# Shaping a minibinder against the flagellar chaperone FlgN

The target was the flagellar export chaperone FlgN from Chloroflexota, possibly just one domain of it: MVNQDEFTKNKYELEQVLVMLFRALQEMLTLSKKERVSLLSEPDQILQIVEDKEVLLDKISVLEDKCRQVVQELSLSLGVHLEQTSIQALLPYLKSEDARRIKNLTDGIYTITSQARELNHASQALAITKLDWLKATQSFLIDIFQPEAGYRSPKDGTKHQEPVAGLGVERRA

The starting design was a 63-residue minibinder: SLEDAFERLARLAERTGDPEAERVLASIREEMESADEGSESRVRIRLRILAAEIYFIFRGLRF

Computed backbone of the complex, before any changes:
């Protein structure tokens, strides 16, 4: 209905962006698996892992923006007037073969996104726990060399036996 | 950098328009303001920003 050369270019560009996005998400999945292994054996790798993820997320964000832009251009090439332009909304306007290939790409992206999210959530929780242990260890060493904590020591160390009625009363005030 | 990470999350949150994203940004901003400049604190906040970004990016992959 509109410029056929523009349609072919925009369709090709959409497919390329989706492939690149799928590959970037595969990299995120791999990095999340590597992160878990590294945190169990080499906790000094946390900063490198953070930096690697930041670079990769920036790449994914750029690809997401480009995907949105190409979808709008493709919609214009098709002469489609949609208030909310999405890949799903455009599939009926494509040839069967093109719609199938693009749907397979988006389905693959949904699947790997779910996997990457799950692994990253577990990795992040482990990384936070390791940081908590490092901080606690550091505080313990400081207390040994800087014994100012002594002014809170003697009284409290001996929780006594009358918590029966609900406990330490006034000194908790 | 921590500032670059925060700006990236803010742009993402604005694009999604999700009220949950605004609450997360406000919470992270408070943490950044109260945190010391130690490297451990900065890494912790960057990890929190990464978790938020992954959550919102993956929700934003709409087809």
């Amino acid at each position: 209905m509109v410029n056929q050369d523009e349609f072919t270019k925009n369709k090709y560009e959409l497919e390329q962006v989706l492939v690149m996005l799928f590959r970037a998400l595969q990299e995120m999945l791999t990095l999340s698996k590597k992160e878990r292994v590294s945190l169990l054996s080499e906790p000094d790798q946390i900063l490198q892992i953070v930096e690697d993820k930041e670079v990769l997320l920036d790449k994914i964000s750029v690809l997401e923006d480009k995907c949105r832009q190409v979808v709008q251009e493709l919609s214009l090439s098709l002469g489609v007037h949609l208030e909310q332009t999405s890949i799903q909304a455009l599939l009926p306007y494509l040839k069967s073969e093109d719609a199938r290939r693009i749907k397979n790409l988006t389905d693959g992206i949904y699947t790997i996104t779910s996997q990457a999210r799950e692994l990253n959530h577990a990795s992040q929780a482990l990384a936070i726990t390791k940081l908590d242990w490092l901080k606690a260890t550091q505080s313990f060493l400081i207390d040994i060399f800087q014994p100012e904590a002594g002014y809170r020591s003697p009284k409290d160390g001996t929780k006594h036996q009358e918590p029966v009625a609900g406990l330490g009363v006034e000194r908790r005030a | 950098s921590l500032e670059d990470a925060f700006e990236r999350l803010a742009r993402l949150a604005e694009r999604t328009g999700d009220p949950e994203a605004e609450r997360v940004l406000a919470s992270i901003r408070e943490e950044m303001e109260s945190a010391d400049e130690g490297s451990e604190s900065r890494v912790r906040i960057r990890l929190r920003i990464l978790a938020a970004e992954i959550y919102f990016i993956f929700r934003g992959l709409r087809f």

The site was a long, helical face of FlgN, with binder helix 3 lying along it. At one end, the binder's Phe58, Leu61 and Phe63 met a largely hydrophobic patch that included target Leu21, Leu25, Ile87 and Ile109. The middle ran past target Val50, Glu54 and Leu57, and the far end reached target Leu131 and Lys135.

Structures and binding changes alike came from a prediction model's assessment of each variant's interface, not from measurement. Each substitution was made on the incumbent, the best design up to that point.

## Step 1: F63Y

F63Y left computed binding about level, so the starting design stayed. In the binder's terminal loop, Phe63 had packed against target Leu18, Ile87, Thr106, Ile109 and Tyr110, with backbone hydrogen bonds to Gln88 and Tyr110. Tyrosine touched only target Cys67 and Ile87. The lack of a penalty suggests that a bulky ring mattered more than its exact seating.

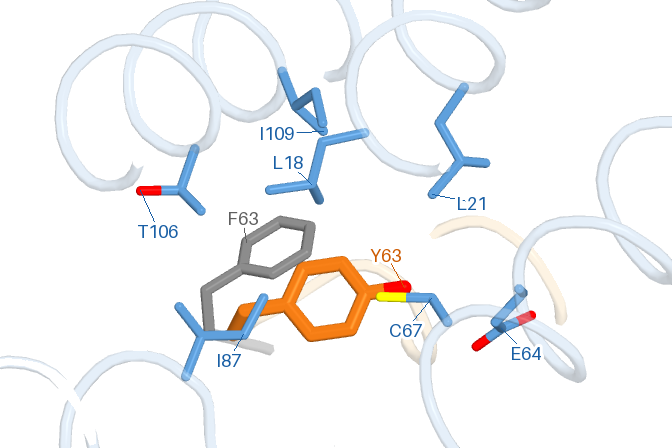
F63Y, with the old side chain gray, the new one orange, and target residues including Cys67, Ile87 and Ile109 blue. Each close-up shows one of several predicted models, with close polar atoms joined by dashes; the text goes by what most predictions agree on, which may be fewer bonds.

## Step 2: F63S

With F63S, computed binding went down, and the variant was dropped. Serine gave up all of the phenylalanine's contacts and merely grazed target Ser86. Unlike tyrosine, this small polar residue probably could not cover any of the hydrophobic patch.

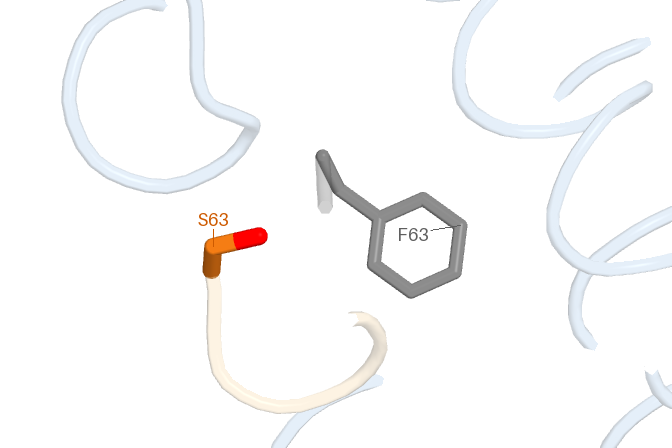
F63S, with the old binder laid onto the new pose and no target residue close enough to draw.

## Step 3: R46M

R46M sent computed binding sharply down and was discarded. Arg46, on binder helix 3, had rested against target Val50 and formed a salt bridge with Glu54. With methionine, the model could not place the binder reliably. Methionine can mimic arginine's greasy stem but not its charge, so the salt bridge may have helped fix the helix in position.

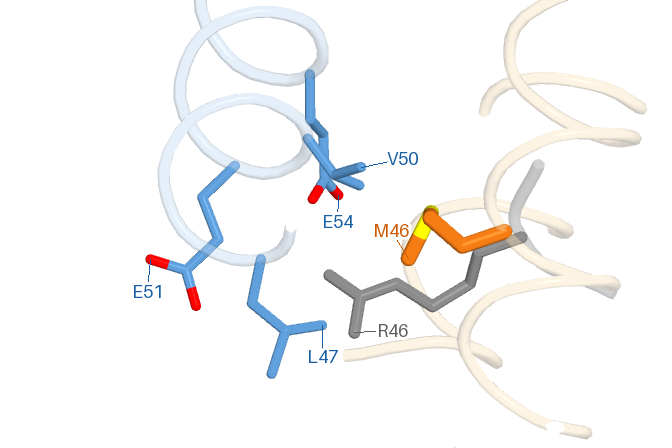
R46M beside target Leu47, Val50, Glu51 and Glu54.

## Step 4: E40R

Computed binding fell steeply with E40R, which was rejected. Glu40, early in binder helix 3, had lain against target Lys135, and the variant had no dependable binding pose. Putting a positive charge beside that lysine may have caused repulsion.

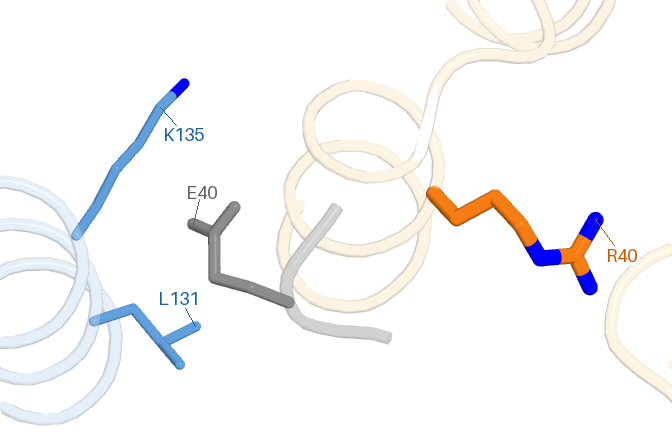
E40R laid onto the earlier design's pose, near target Leu131 and Lys135.

## Step 5: E40Q

E40Q also took computed binding far down and was not kept. Again the model found no convincing arrangement. Glutamine is neutral and close to glutamate in shape, so repulsion alone could not explain both results. The negative charge itself seemed valuable, although Glu40 had shown no salt bridge with target Lys135.

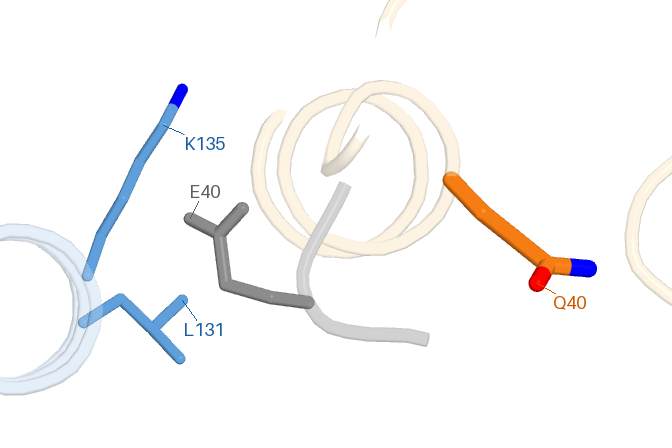
E40Q laid onto the earlier design's pose, with target Leu131 and Lys135.

## Step 6: A51Y

A51Y lowered computed binding, leaving the starting design in place. Ala51, midway along binder helix 3, had only brushed target Gln124. Tyrosine packed against target Asn120 and Gln124 and hydrogen-bonded to Glu35, but binder Arg44 lost touch with target Leu131. The large ring may have propped the helix away from the surface.

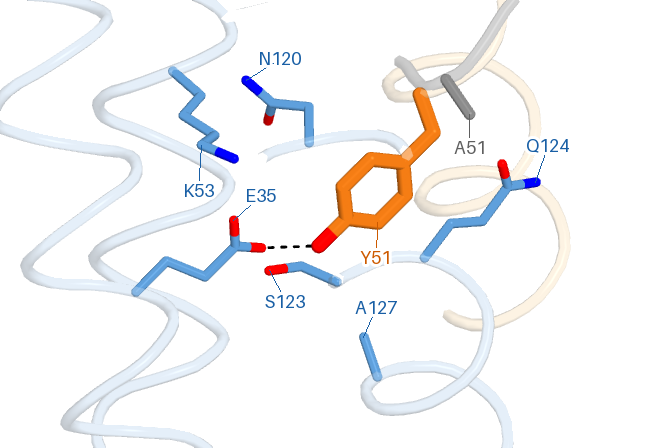
A51Y among target Glu35, Lys53, Asn120 and Gln124.

## Step 7: V24T

Computed binding went up with V24T, which became the incumbent. Neither valine nor threonine at this position on binder helix 2 made lasting contact with FlgN. Elsewhere, binder Phe63 picked up target Cys67, while binder Tyr55 left target Arg117. These changes did not clearly explain the gain, which may have been an indirect effect on the binder's fold.

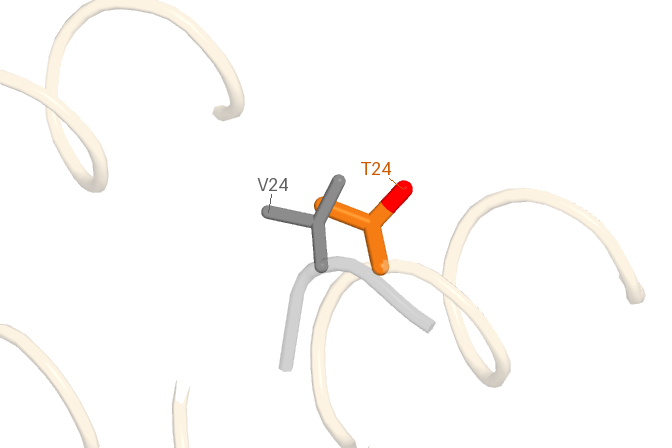
V24T, with no target residue near enough to draw.

## Step 8: R44I

R44I made little difference to computed binding and was not adopted. Arg44, on binder helix 3, had packed against target Leu131 and paired with Asp132. Isoleucine instead met target Ala127, Leu131 and Lys130, and the binder shifted. New hydrophobic packing plausibly offset the lost salt bridge.

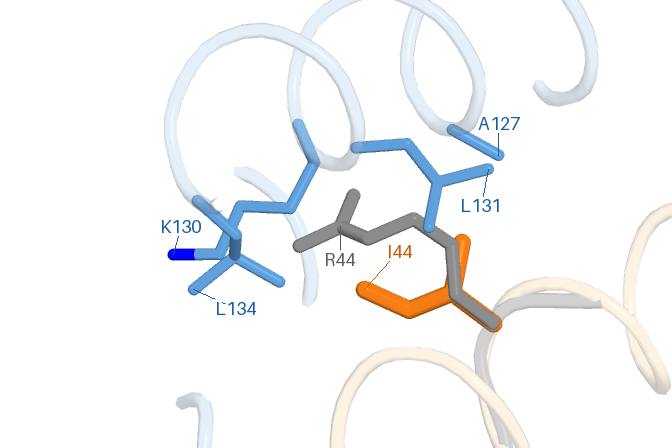
R44I, with the old binder laid onto the new pose, by target Ala127, Lys130, Leu131 and Leu134.

## Step 9: L50V

L50V raised computed binding and joined V24T in the incumbent. The leucine, central in binder helix 3, had touched target Val50, Lys53 and Glu54, whereas valine touched Lys53 and Leu57. The binder moved, its Arg8 switching salt-bridge partners from target Glu54 to Asp58 and its Asp36 pairing with target Lys135. A shorter hydrophobic side chain may have let the helix settle more comfortably.

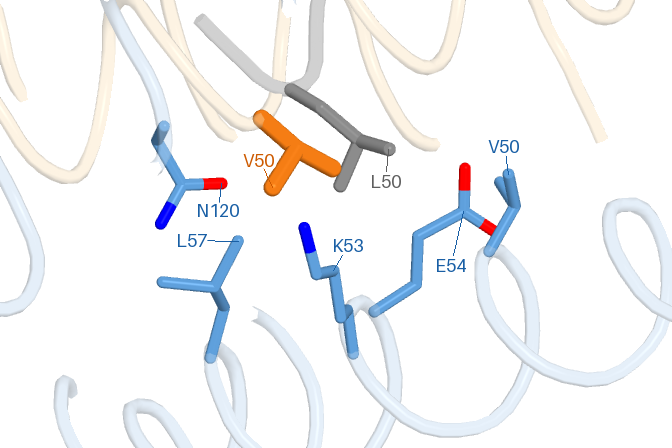
L50V amid target Val50, Lys53, Glu54 and Leu57.

## Step 10: S1Y

After S1Y, computed binding dropped a long way, and the serine was retained. Neither residue at the binder's N-terminus held a steady contact with the target. Binder Arg8 lost its packing against target Glu54 and Leu57, but other contacts formed, and the size of the drop remained unexplained.

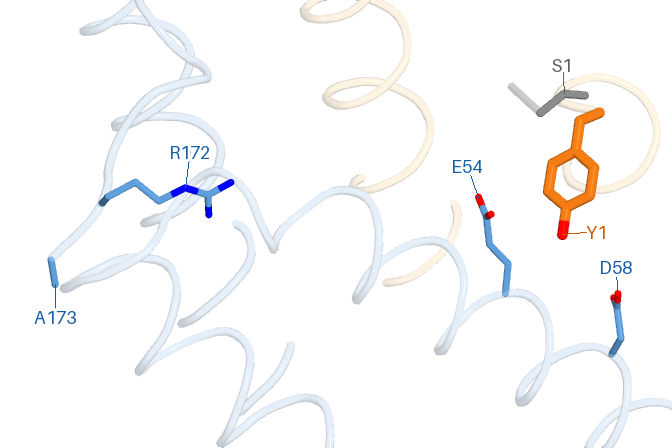
S1Y with target Glu54, Asp58, Arg172 and Ala173.

## Step 11: E53T

E53T brought computed binding down heavily and was set aside. Glu53, on binder helix 3, had lain against target Leu57. Threonine met target Val50 and Glu54 instead, with the binder in a different pose. Shorter, branched and less suited to a helix, it may have been unable to supply the packing of glutamate's stem.

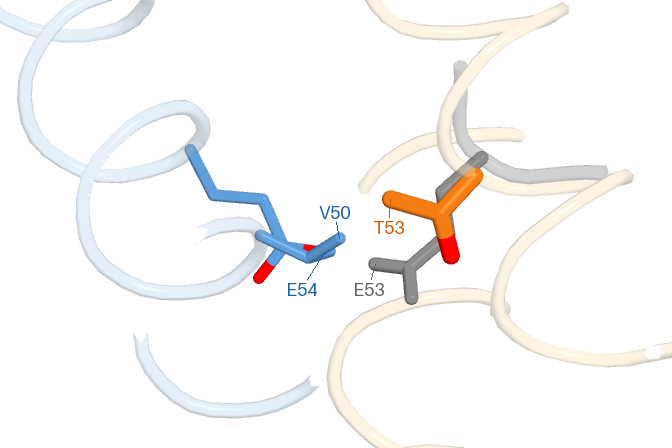
R-group change E53T, with the old binder laid onto the new pose, beside target Val50 and Glu54.

## Step 12: R44L

With R44L, computed binding went up, and the substitution was carried forward. The binder's arginine had touched target Ile128 and Leu131 and bridged to Asp132. Leucine packed against target Ala127, Lys130 and Leu131, and as the pose shifted, binder Glu31 also reached Leu131.

Isoleucine had found the same three partners without a gain. Leucine's greater preference for helices could account for that, but so could L50V, which was present only this time.

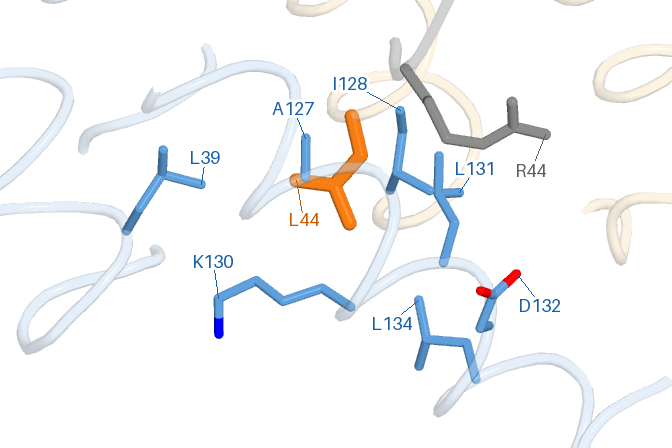
R44L near target Ala127, Lys130, Leu131 and Asp132.

## Step 13: L47P

L47P caused a large fall in computed binding and was dropped. The binder's Leu47 had nestled among target Glu35, Leu39, Val50 and Ser123, while proline reached only Ile46 and Val50. Proline also lacks the backbone hydrogen that a helix needs, so it probably distorted helix 3 as well as shrinking a well-placed contact.

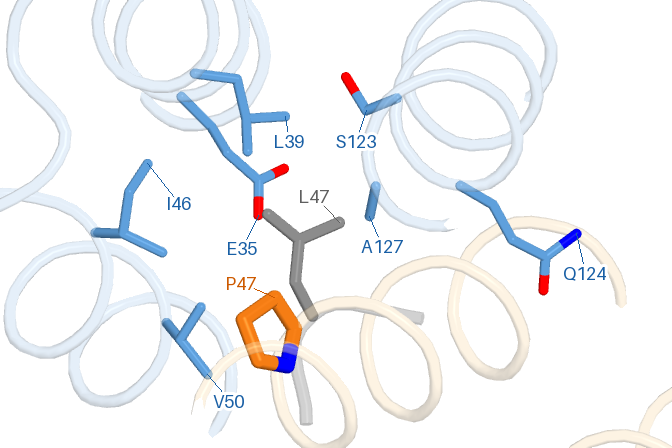
L47P among target Glu35, Leu39, Ile46, Val50 and Ser123.

## Step 14: R48W

Computed binding held roughly steady with R48W, so the incumbent stood. Arg48, on binder helix 3, had packed against target Gln124 and Ile128 and hydrogen-bonded to Gln124. Tryptophan kept the packing and added target Leu131, but lost the hydrogen bond, apparently an even trade.

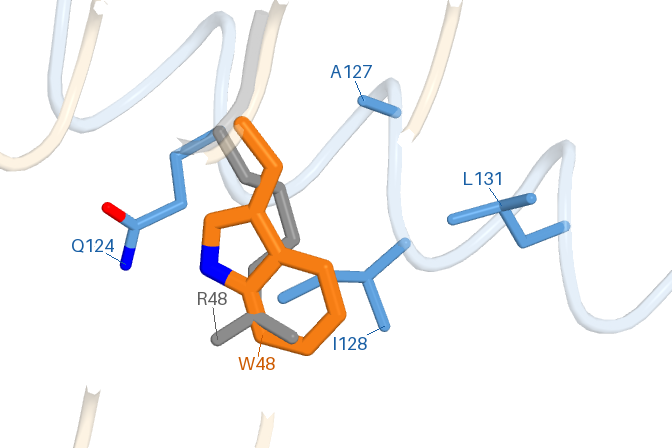
R48W beside target Gln124, Ala127, Ile128 and Leu131.

## Step 15: R59H

R59H scarcely moved computed binding and was not kept. Arg59, late in binder helix 3, had leaned on target Arg117, whereas histidine found no regular partner. That contact between two positive residues was probably worth little, and binder Tyr55 gained a backbone hydrogen bond to Arg117 in the variant.

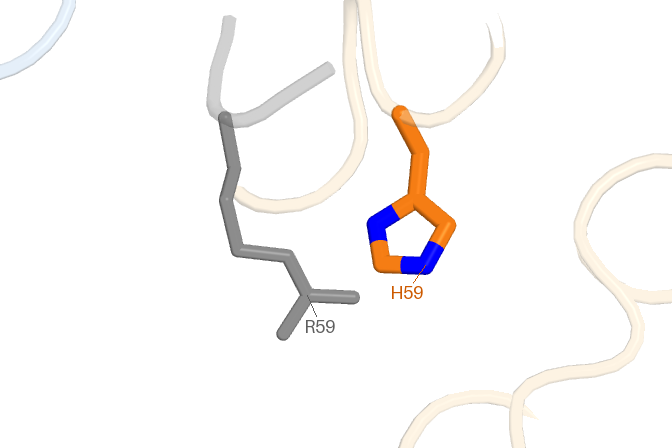
R59H, with the old binder laid onto the new pose and no target residue close enough to show.

## Step 16: R62L

R62L gave about the same computed binding, and the incumbent remained. In the binder's terminal loop, Arg62 had only skimmed target Tyr110. Leucine settled among target Leu18, Leu21, Cys67, Thr106 and Ile109 and made a backbone hydrogen bond to Glu64. However, binder Phe63 lost target Ile87, Thr106 and Ile109, so the two neighbors seemed to compete for one patch.

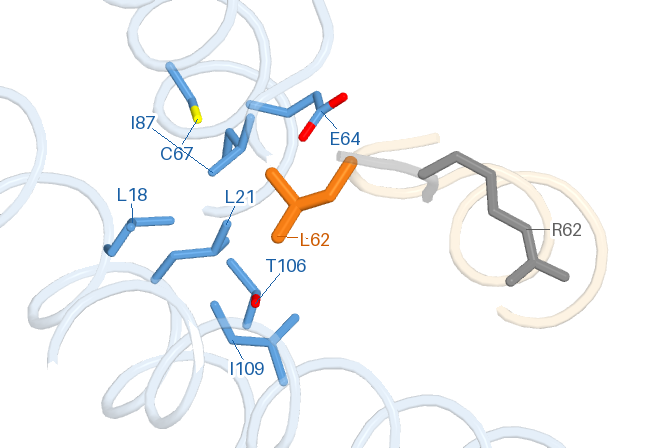
R62L with target Leu18, Leu21, Cys67, Thr106 and Ile109.

## Step 17: I57Y

Computed binding rose with I57Y, and the variant took over as incumbent. The isoleucine, on binder helix 3, had hardly reached target Leu57 and Glu64. Tyrosine packed against the first and hydrogen-bonded to the second, a good match for a ring tipped with a hydroxyl. That likely drove the gain, though other contacts changed too, including binder Tyr55 meeting target His121.

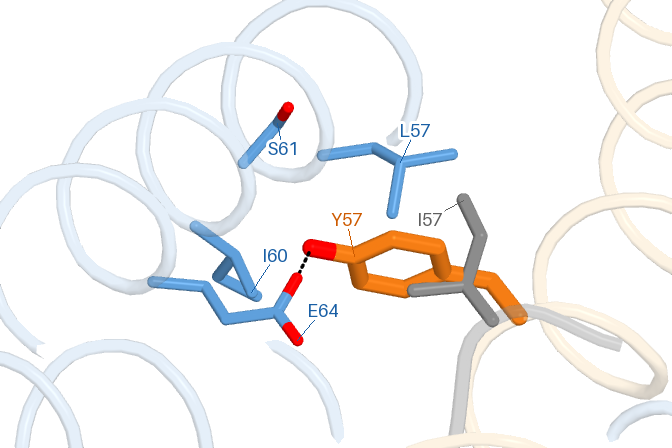
I57Y beside target Leu57, Ile60, Ser61 and Glu64.

## Step 18: I45M

I45M left computed binding essentially unchanged and was not adopted. Both isoleucine and methionine packed against target Leu131 from binder helix 3. Despite some reshuffling elsewhere, either hydrophobic shape appeared to serve.

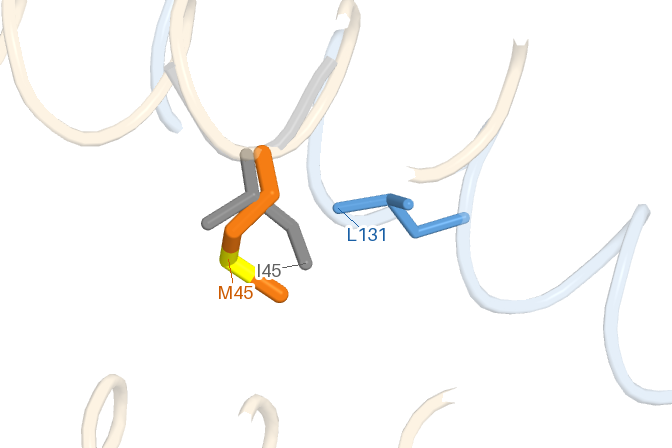
I45M next to target Leu131.

## Step 19: A52S

With A52S, computed binding stayed much as it was, so the alanine remained. On binder helix 3, Ala52 had packed against target Gln124, and serine hydrogen-bonded to it instead. The new bond may simply have replaced one with water, for little net benefit.

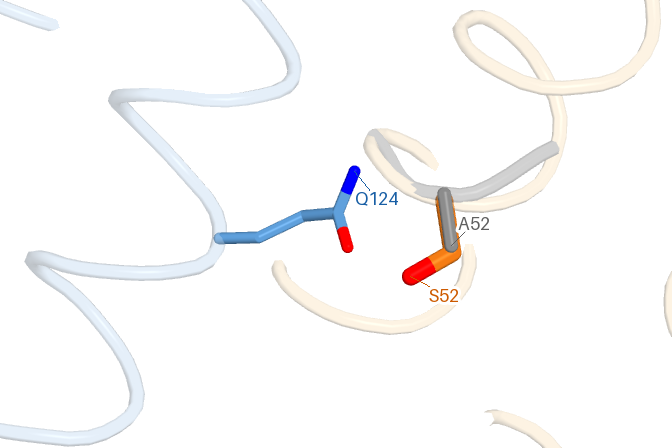
A52S next to target Gln124.

## What FlgN wants from a binder

The best design combined V24T, L50V, R44L and I57Y: SLEDAFERLARLAERTGDPEAERTLASIREEMESADEGSESRVLIRLRIVAAEIYFYFRGLRF

Its computed binding was far above that of the starting design, and its interface was predicted with confidence.

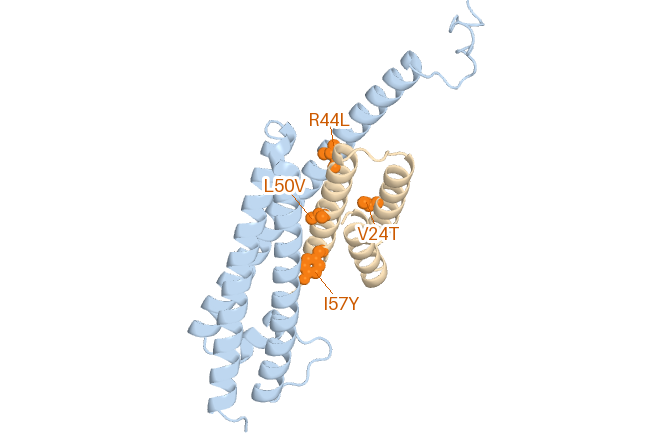
The final complex, with the target pale blue, the binder pale orange, and side chains that differ from the start as orange spheres.

The predictions favored a continuous helix 3 with hydrophobic side chains sized to the surface. Binder Leu44 covered target Lys130 and Leu131, binder Leu47 sat by target Leu39 and Val50, and the compact binder Val50 and Ala51 suited the middle. Farther along, they favored aromatic rings: binder Tyr57 spanning target Leu57 and Glu64, and a ring at binder position 63 near target Cys67 and Ile87. Binder Phe58 packed against target Leu25 and Met28, but was never varied.

The predictions also favored keeping three charged binder residues: Arg46 opposite target Glu54, Glu40 near the target's Leu134 and Lys135, and Glu53 against target Leu57. Away from the interface, Thr24 and Ser1 were preferred for reasons the contacts did not reveal, while binder positions 45, 48, 52, 59 and 62 tolerated the substitutions tried.

The changes to avoid, by these predictions, were replacing those charged residues, putting proline at 47, crowding position 51 with a large ring, and shrinking position 63 to a small polar side chain.